Scientist: An aspartate sits on a helix of this tail assembly chaperone, its charge flanked by aromatic rings. I have an antibody Fv modelled against that surface, with each chain numbered sequentially.

The target is MAKKFSIKRDPTFKATVNLPSPGQEPVPVEFTFKWMDRKELTKFNDDRYQFFVTKVPDYAKEEGVTGIDVAQFVIDYEVPQLRAIIAGWDIEEEFNDENLQALVEAGSELPAAIVNGYLASYDKAREGN

The starting design is VH: EVQLQQSGAELVKPGASVKLSCTASGFTYTNYWMHWVKQRPEKGLEWIGRIKIDNGVTKYDPKFQDKATITADTSSNTAYLQLSSLTSEDTAVYYCAGSVSLWFQYWGQGTTLTVSS VL: DIQMTQSPASLSASVGETVTITCRASGNISFFLAWYQQKQGKSPQLLVYNAATLKDGVPSRFSGSGSGTQYSLKINSLQPEDFGSYYCQHNDEYPFTFGGGTKLEIK

Backbone model:
Amino acid sequence: MAKKFSIKRDPTFKATVNLPSPGQEPVPVEFTFKWMDRKELTKFNDDRYQFFVTKVPDYAKEEGVTGIDVAQFVIDYEVPQLRAIIAGWDIEEEFNDENLQALVEAGSELPAAIVNGYLASYDKAREGN
Amino acid sequence: EVQLQQSGAELVKPGASVKLSCTASGFTYTNYWMHWVKQRPEKGLEWIGRIKIDNGVTKYDPKFQDKATITADTSSNTAYLQLSSLTSEDTAVYYCAGSVSLWFQYWGQGTTLTVSS
Amino acid sequence: DIQMTQSPASLSASVGETVTITCRASGNISFFLAWYQQKQGKSPQLLVYNAATLKDGVPSRFSGSGSGTQYSLKINSLQPEDFGSYYCQHNDEYPFTFGGGTKLEIK
């Protein structure tokens, strides 16, 4: 009958993310995400903040570093970042390392949408009533 | 299909200078980095520095800043490592390594440098 | 400078065993860690980059993991061709330092 709340969480959960595409309506995609507890999620967010607020601007200021170099620097971070939170996806291509790399390279808006959808799933659970 | 070919072994006297070379083929663009790595049996791998092939911009490990000078010739896709004021501590195998990102995807065969009186 | 502490320095194992090599960085390197294999008399070869991404052609028995300051390379079902030396390296900030290496010997 009624489902009892348990302190023990499933290691994964599903959420729908609207993936943007230039010139087209966003496409809803179901992701299977890896659950993080409070301390894990805080560490994840702190690491992201330090990378984008400190490390990227510092790298971009280096002599001889071009826009392509900065883009690759960000890609090199975003791939393992997404691997840390994604356990599966409902995208035409199979979920594997090659296709994860291709997704991140396809557009900067895609990793951002996925991470935002991941984080928003925690806020929705808090606000659901 | 990317290949890095290094210059041959060197035997030099203390106090001299030497210039090692590394020629790349198979890169589609010149927007890549060439790194130099030193290997002594007791010390493992040591990163010396890198150069951006298309614009000549370099970075060095501070330990090598007064020892090593890295240059490049973009037209020939060749990077150079010049080592000055040679001592027995400079006896090592020197590798070049190429990267499009931060990772050393391609390695040359190594150049053995022997500094002997 | 970020220092890489790699352990163990040497390791003996039998064919078919699983081994793990670890690297600890003195500061957060944000997944900017690679693993290299060097067989005796040969150049180093890239195995893993960005902490966990296998280079094309590397057997799936190799896996990388970790984040922040702690990273590992795991070799499942060890094969005779896997012996040699293994090095981690960070590329987070200059200088790009290597770990001290692990010599893997097969019994």
């Amino acid at each position: 009958m009624a489902k009892k709340f348990s302190i023990k969480r499933d290691p994964t959960f599903k959420a729908t993310v609207n993936l943007p595409s230039p010139g087209q309506e966003p496409v809803p995609v179901e992701f299977t995400f890896k659950w993080m507890d409070r301390k894990e999620l805080t560490k994840f967010n702190d690491d992201r903040y330090q990378f984008f607020v400190t490390k990227v601007p510092d790298y971009a200021k280096e002599e001889g570093v071009t826009g392509i170099d900065v883009a690759q620097f960000v890609i090199d971070y975003e791939v393992p970042q997404l691997r840390a939170i994604i356990a599966g996806w409902d995208i035409e291509e199979e979920f594997n390392d090659e296709n994860l790399q291709a997704l991140v390279e396809a557009g900067s808006e895609l990793p951002a949408a996925i991470v935002n959808g991941y984080l928003a799933s925690y806020d929705k659970a808090r606000e659901g009533n | 299909e990317v290949q890095l070919q290094q210059s041959g072994a060197e035997l030099v006297k203390p106090g001299a200078s030497v210039k090692l070379s590394c020629t790349a083929s198979g890169f589609t663009y010149t927007n890549y980095w060439m790194h130099w790595v030193k290997q002594r049996p007791e010390k493992g791998l040591e990163w010396i520095g890198r150069i951006k092939i298309d614009n000549g911009v370099t970075k060095y490990d501070p330990k090598f800043q007064d020892k090593a000078t890295i240059t490049a010739d973009t037209s020939s896709n060749t990077a150079y490592l010049q080592l000055s004021s040679l001592t027995s501590e400079d006896t090592a195998v020197y590798y070049c390594a190429g990267s499009v990102s931060l990772w050393f995807q391609y390695w040359g065969q190594g150049t053995t440098l022997t500094v002997s009186s | 400078d970020i220092q890489m502490t790699q352990s163990p320095a040497s390791l003996s194992a039998s064919v078919g065993e699983t081994v793990t090599i670890t690297c600890r960085a003195s500061g957060n390197i944000s997944f900017f860690l690679a693993w290299y294999q060097q067989k005796q008399g040969k150049s180093p070869q890239l195995l893993v980059y960005n902490a966990a991404t296998l280079k094309d052609g590397v057997p799936s028995r190799f896996s990388g993991s970790g984040s922040g300051t702690q990273y590992s390379l795991k070799i499942n079902s060890l094969q005779p061709e896997d012996f040699g030396s293994y090095y981690c390296q960070h590329n987070d900030e200059y200088p790009f330092t290597f770990g001290g290496g692990t010599k893997l010997e097969i019994k």

Colleague: That aspartate is target D76, beside F73 and Y77. Every structure and outcome here is a model's prediction, untested by experiment.

Scientist: In the first trial, light-chain F31T replaces a ring lying against target Y77, P80 and Q81. How would it change the interaction?

Colleague: It is predicted to weaken it, and no reliable pose emerges. Threonine is probably too small to cover that stretch of helix.

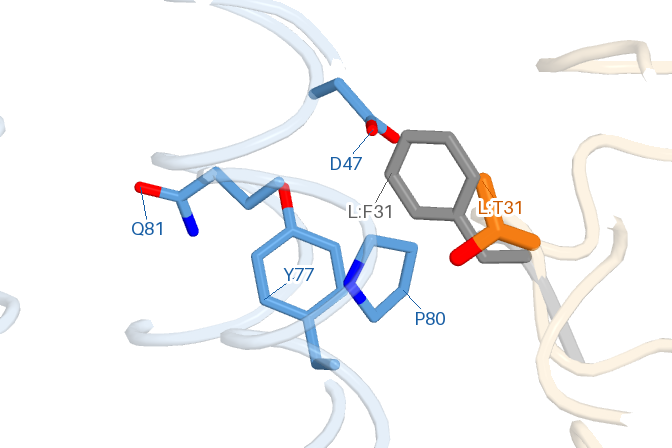
Light-chain F31T laid onto the earlier pose near target D47, Y77, P80 and Q81, with the old side chain gray, the new one orange and target residues blue. Throughout, dashed lines are the polar contacts of just the one model drawn; only those that persist from model to model count as bonds in the text.

Scientist: Light-chain F32 rests against target F51, F73 and D76. What is the expected effect of F32L?

Colleague: It is expected to diminish binding, and the binder's placement becomes uncertain. Leucine is still hydrophobic, so the target's rings likely favor the size and flat face of another ring.

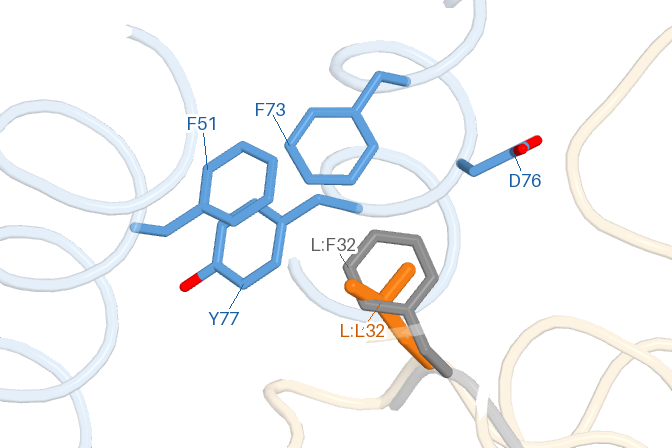
Light-chain F32L with target F51, F73, D76 and Y77.

Scientist: Light-chain S30 hydrogen-bonds to target K55 and touches Y77. I need a binder at least as good as the running best. Does S30G clear that bar?

Colleague: No, it falls short in the prediction, with no dependable pose. Glycine removes the hydroxyl and may also loosen the loop carrying light-chain F31 and F32.

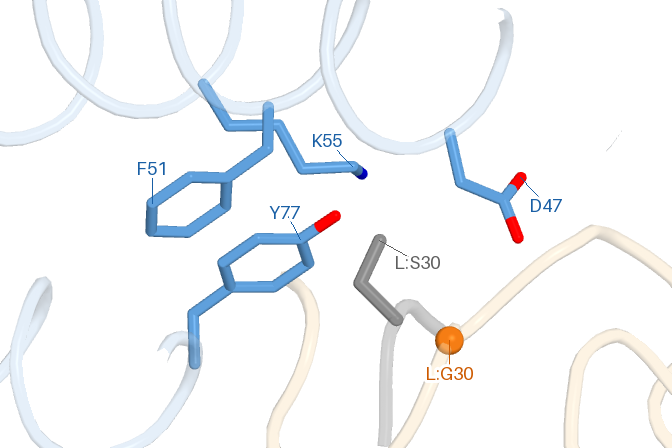
Light-chain S30G with target D47, F51, K55 and Y77.

Scientist: Heavy-chain K52 makes a salt bridge with target D69 and a hydrogen bond to the G64 backbone. Will the target be bound less tightly after K52E?

Colleague: Yes, far less tightly, the model predicts, and it cannot place the binder confidently. Reversing the charge presumably turns attraction to D69 into repulsion, and glutamate cannot donate that hydrogen bond.

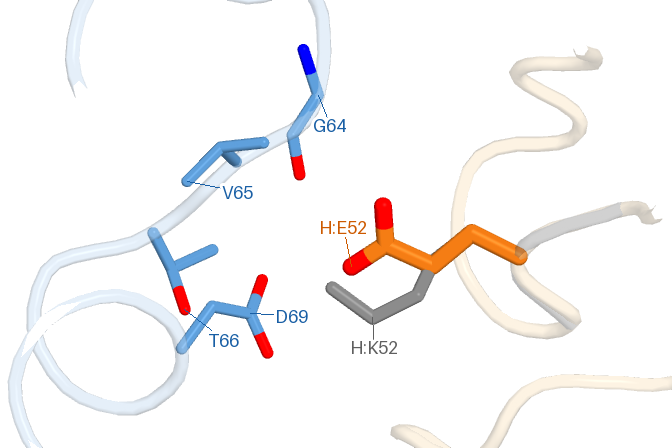
Heavy-chain K52E laid onto the earlier pose near target G64, V65, T66 and D69.

Scientist: Heavy-chain V57 leans on target loop residues E63 and G64. How would V57P change the interaction?

Colleague: It likely wouldn't change it, so the starting design remains the running best. Proline keeps the E63 contact without the one to G64, suggesting that another compact, nonpolar residue serves about equally well.

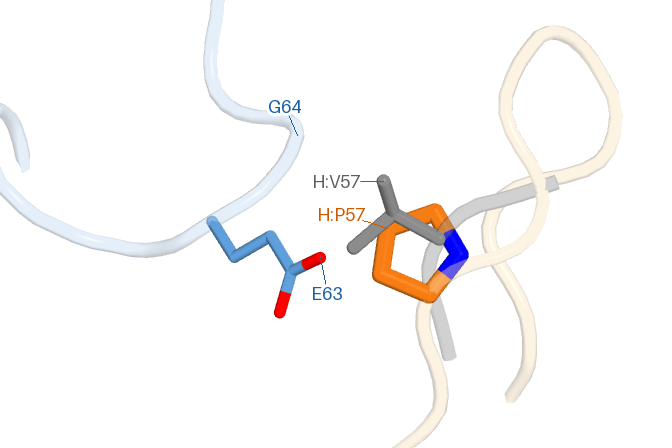
Heavy-chain V57P with target E63 and G64.

Scientist: Heavy-chain N31 only grazes target T66, I68 and D69. What should I expect from N31H?

Colleague: Essentially no effect on predicted binding, and it isn't kept. Histidine finds no lasting contact, so the position seems peripheral. Elsewhere, light-chain F32 gains contact with target Y77, while light-chain N50 loses its hydrogen bond to D76.

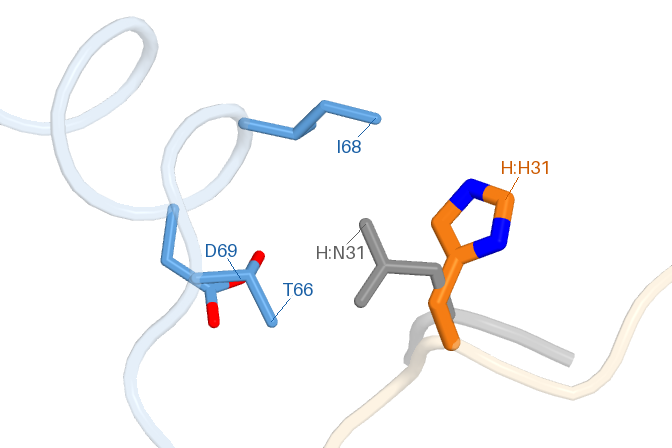
Heavy-chain N31H with target T66, I68 and D69.

Scientist: Heavy-chain W103, in CDR-H3, just brushes target D76. Does W103F at least match the running best?

Colleague: Yes, it is predicted to surpass it, and becomes the new running best. The contacts don't explain why: phenylalanine also only brushes D76, and light-chain Y94 loses its hydrogen bond to target E62. The smaller ring may fit better within the antibody, but that is a guess.

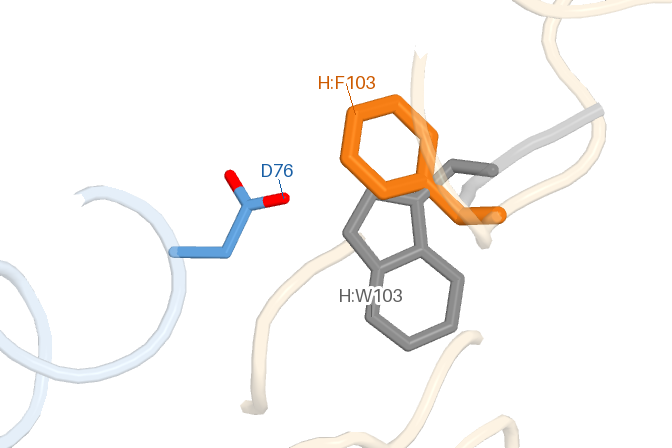
Heavy-chain W103F with target D76.

Scientist: With that carried forward, take light-chain A52, which sits against target R83. Is the target held less tightly after A52Q?

Colleague: No, about equally tightly in the model, so alanine stays. Glutamine touches P80 and R83 and hydrogen-bonds to the P80 backbone, but light-chain T53 loses its hydrogen bond to R83. Gain and loss may cancel.

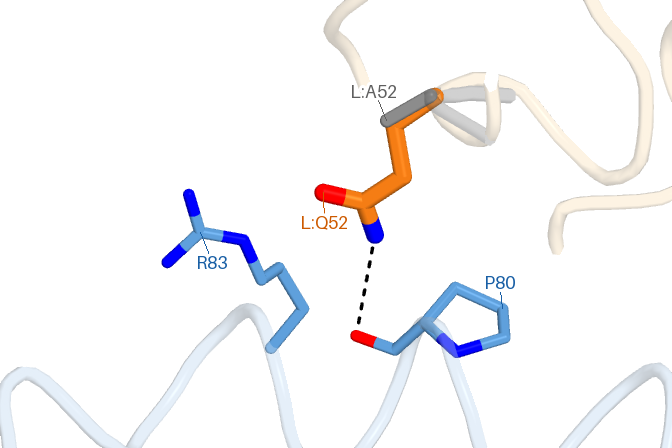
Light-chain A52Q with target P80 and R83.

Scientist: Back to light-chain S30, with its hydrogen bond to target K55 and its contact with Y77. How would S30K change things?

Colleague: It would greatly weaken predicted binding. The pose shifts, leaving the lysine skimming target Q50 and T54. Light-chain N28 loses hydrogen bonds to Q50 and K55, and light-chain F31 leaves P80. Heavy-chain W33 meets target V65 and heavy-chain R50 pairs with E62, but heavy-chain D54 approaches the like-charged D69. A long, positive side chain probably fits poorly beside K55. Taken with the glycine result, this suggests a need for something small and polar.

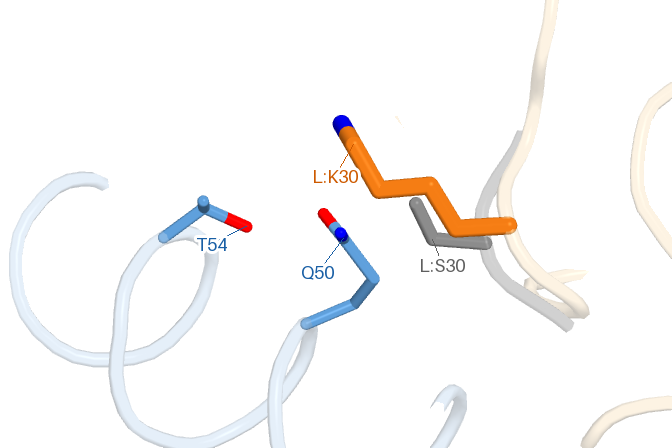
Light-chain S30K with target Q50 and T54, the old binder laid onto the new pose.

Scientist: In the running best, heavy-chain S101 makes only faint contact with target Q72 and D76. What is the expected effect of S101H?

Colleague: It is expected to enhance binding, and it joins W103F in the running best. Histidine lies against Q72 and hydrogen-bonds to both Q72 and D76. Its ring likely spans a gap that serine leaves open, bringing polar nitrogens to an amide and a carboxylate.

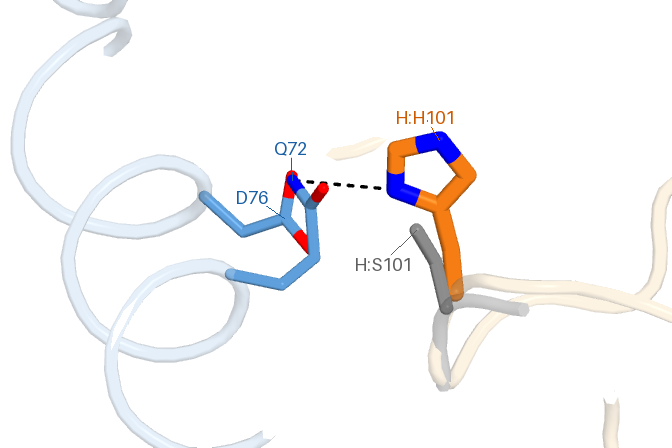
Heavy-chain S101H with target Q72 and D76.

Scientist: Light-chain I29 hardly reaches target K55. Is the I29V variant at least as good as the running best?

Colleague: Yes, it roughly matches it in the prediction, though it isn't adopted. Valine is just as marginal at K55, while light-chain S30 now also rests against that lysine. Trimming a methyl group probably matters little with so little contact.

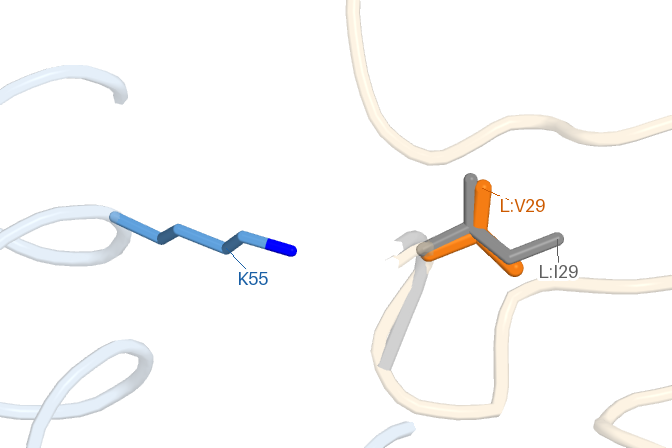
Light-chain I29V with target K55.

Scientist: Light-chain T53 hydrogen-bonds to target R83. Will binding be looser after T53Y?

Colleague: Yes, much looser, as computed. Tyrosine lies against target V79, R83 and D97, but the hydrogen bond goes. Light-chain N50 also loses its hydrogen bond and packing with D76, and light-chain A52 comes off R83. The bulky ring may prop CDR-L2 away from the target, costing more than its own contacts add.

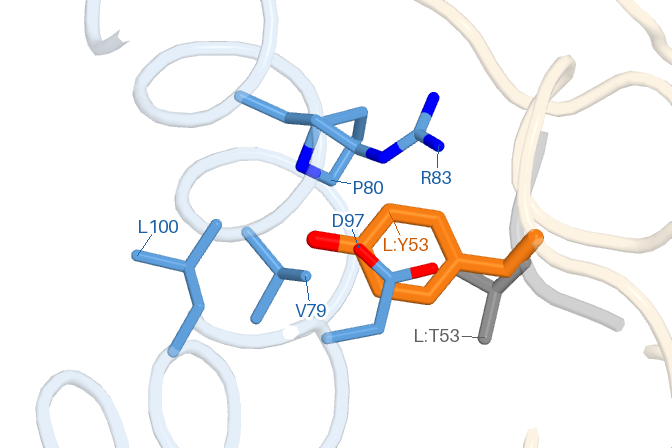
Light-chain T53Y with target V79, P80, R83, D97 and L100.

Scientist: Light-chain A52 still rests on target R83. How would A52N alter the interaction?

Colleague: The prediction is that it weakens it. Like glutamine, asparagine touches P80 and R83 and bonds to the P80 backbone, while light-chain T53 loses its bond to R83. Light-chain N28 and S30 gain packing on target Q50 and K55, respectively. These contacts don't explain why asparagine fares worse than glutamine did.

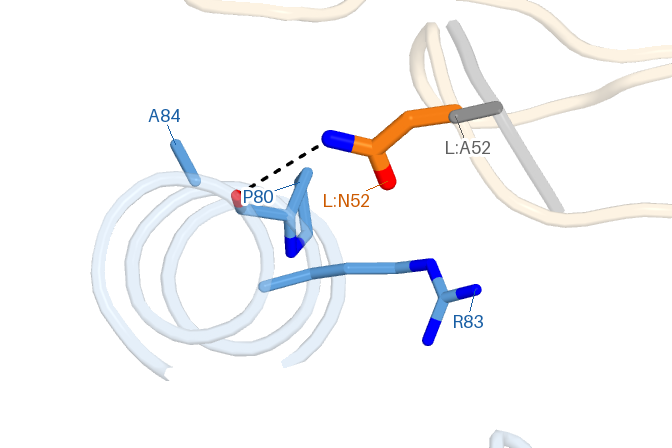
Light-chain A52N with target P80, R83 and A84.

Scientist: Light-chain F31 covers target Y77, P80 and Q81. What effect is expected from F31P?

Colleague: A large drop in predicted binding. Proline still touches Y77 and P80, but not Q81. Light-chain S30 loses its hold on K55 and Y77, and light-chain N28 its bond to Q50, although heavy-chain V57 gains contact with G64. Like threonine, proline lacks the broad aromatic face, and its constrained backbone may also distort CDR-L1.

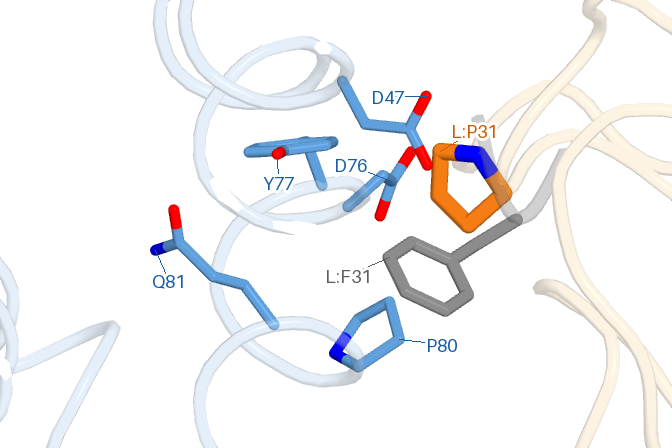
Light-chain F31P with target D47, D76, Y77, P80 and Q81.

Scientist: Heavy-chain N31 now only brushes target I68. On this background, does N31H hold up against the running best?

Colleague: Yes, it is modelled as about equal, and asparagine stays. Histidine again makes no persistent contact, consistent with a position at the rim of the interface.

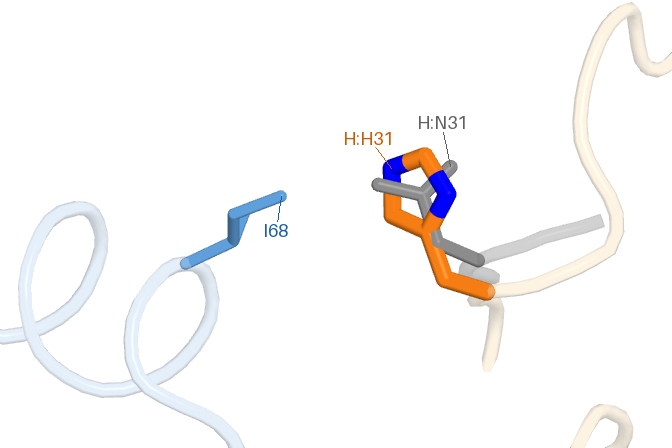
Heavy-chain N31H with target I68.

Scientist: Which design is best overall?

Colleague: The one with heavy-chain S101H/W103F. It is predicted to bind far better than the start, and its modelled interface is confident.

Its sequence is VH: EVQLQQSGAELVKPGASVKLSCTASGFTYTNYWMHWVKQRPEKGLEWIGRIKIDNGVTKYDPKFQDKATITADTSSNTAYLQLSSLTSEDTAVYYCAGSVHLFFQYWGQGTTLTVSS VL: DIQMTQSPASLSASVGETVTITCRASGNISFFLAWYQQKQGKSPQLLVYNAATLKDGVPSRFSGSGSGTQYSLKINSLQPEDFGSYYCQHNDEYPFTFGGGTKLEIK

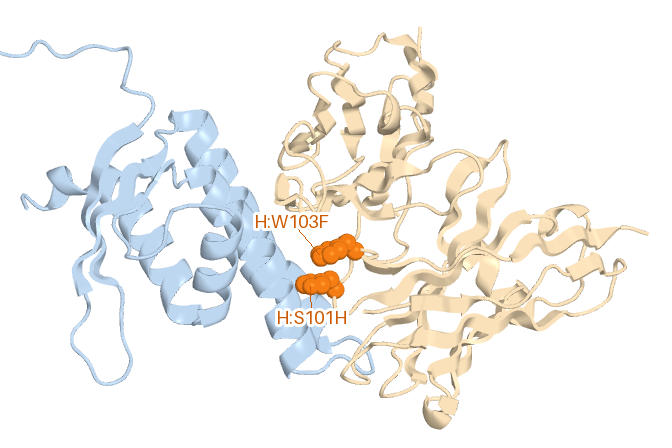
The final complex, target pale blue and binder pale orange, with heavy-chain H101 and F103 as orange spheres.

Scientist: So what does this target want from a binder?

Colleague: The predictions favor aromatic rings at light-chain 31 and 32, covering target F51, F73, Y77 and P80, with heavy-chain L102 also against F73. They favor a small hydrogen-bonding residue at light-chain 30 facing K55, a positive charge at heavy-chain 52 facing D69, and histidine at heavy-chain 101 reaching Q72 and D76. Phenylalanine is preferred to tryptophan at heavy-chain 103, for unclear reasons. Near R83, compact residues at light-chain 52 and 53 serve well, though glutamine is tolerated at 52.

Light-chain N28, N50 and D92 and heavy-chain N55 add polar contacts, but no trial mutates them. Heavy-chain 31 and 57 and light-chain 29 accept the mutations tried without gain. The predictions argue against giving up either CDR-L1 ring, putting glycine or lysine at light-chain 30, facing D69 with a negative charge, or placing asparagine at light-chain 52 or a bulky ring at light-chain 53.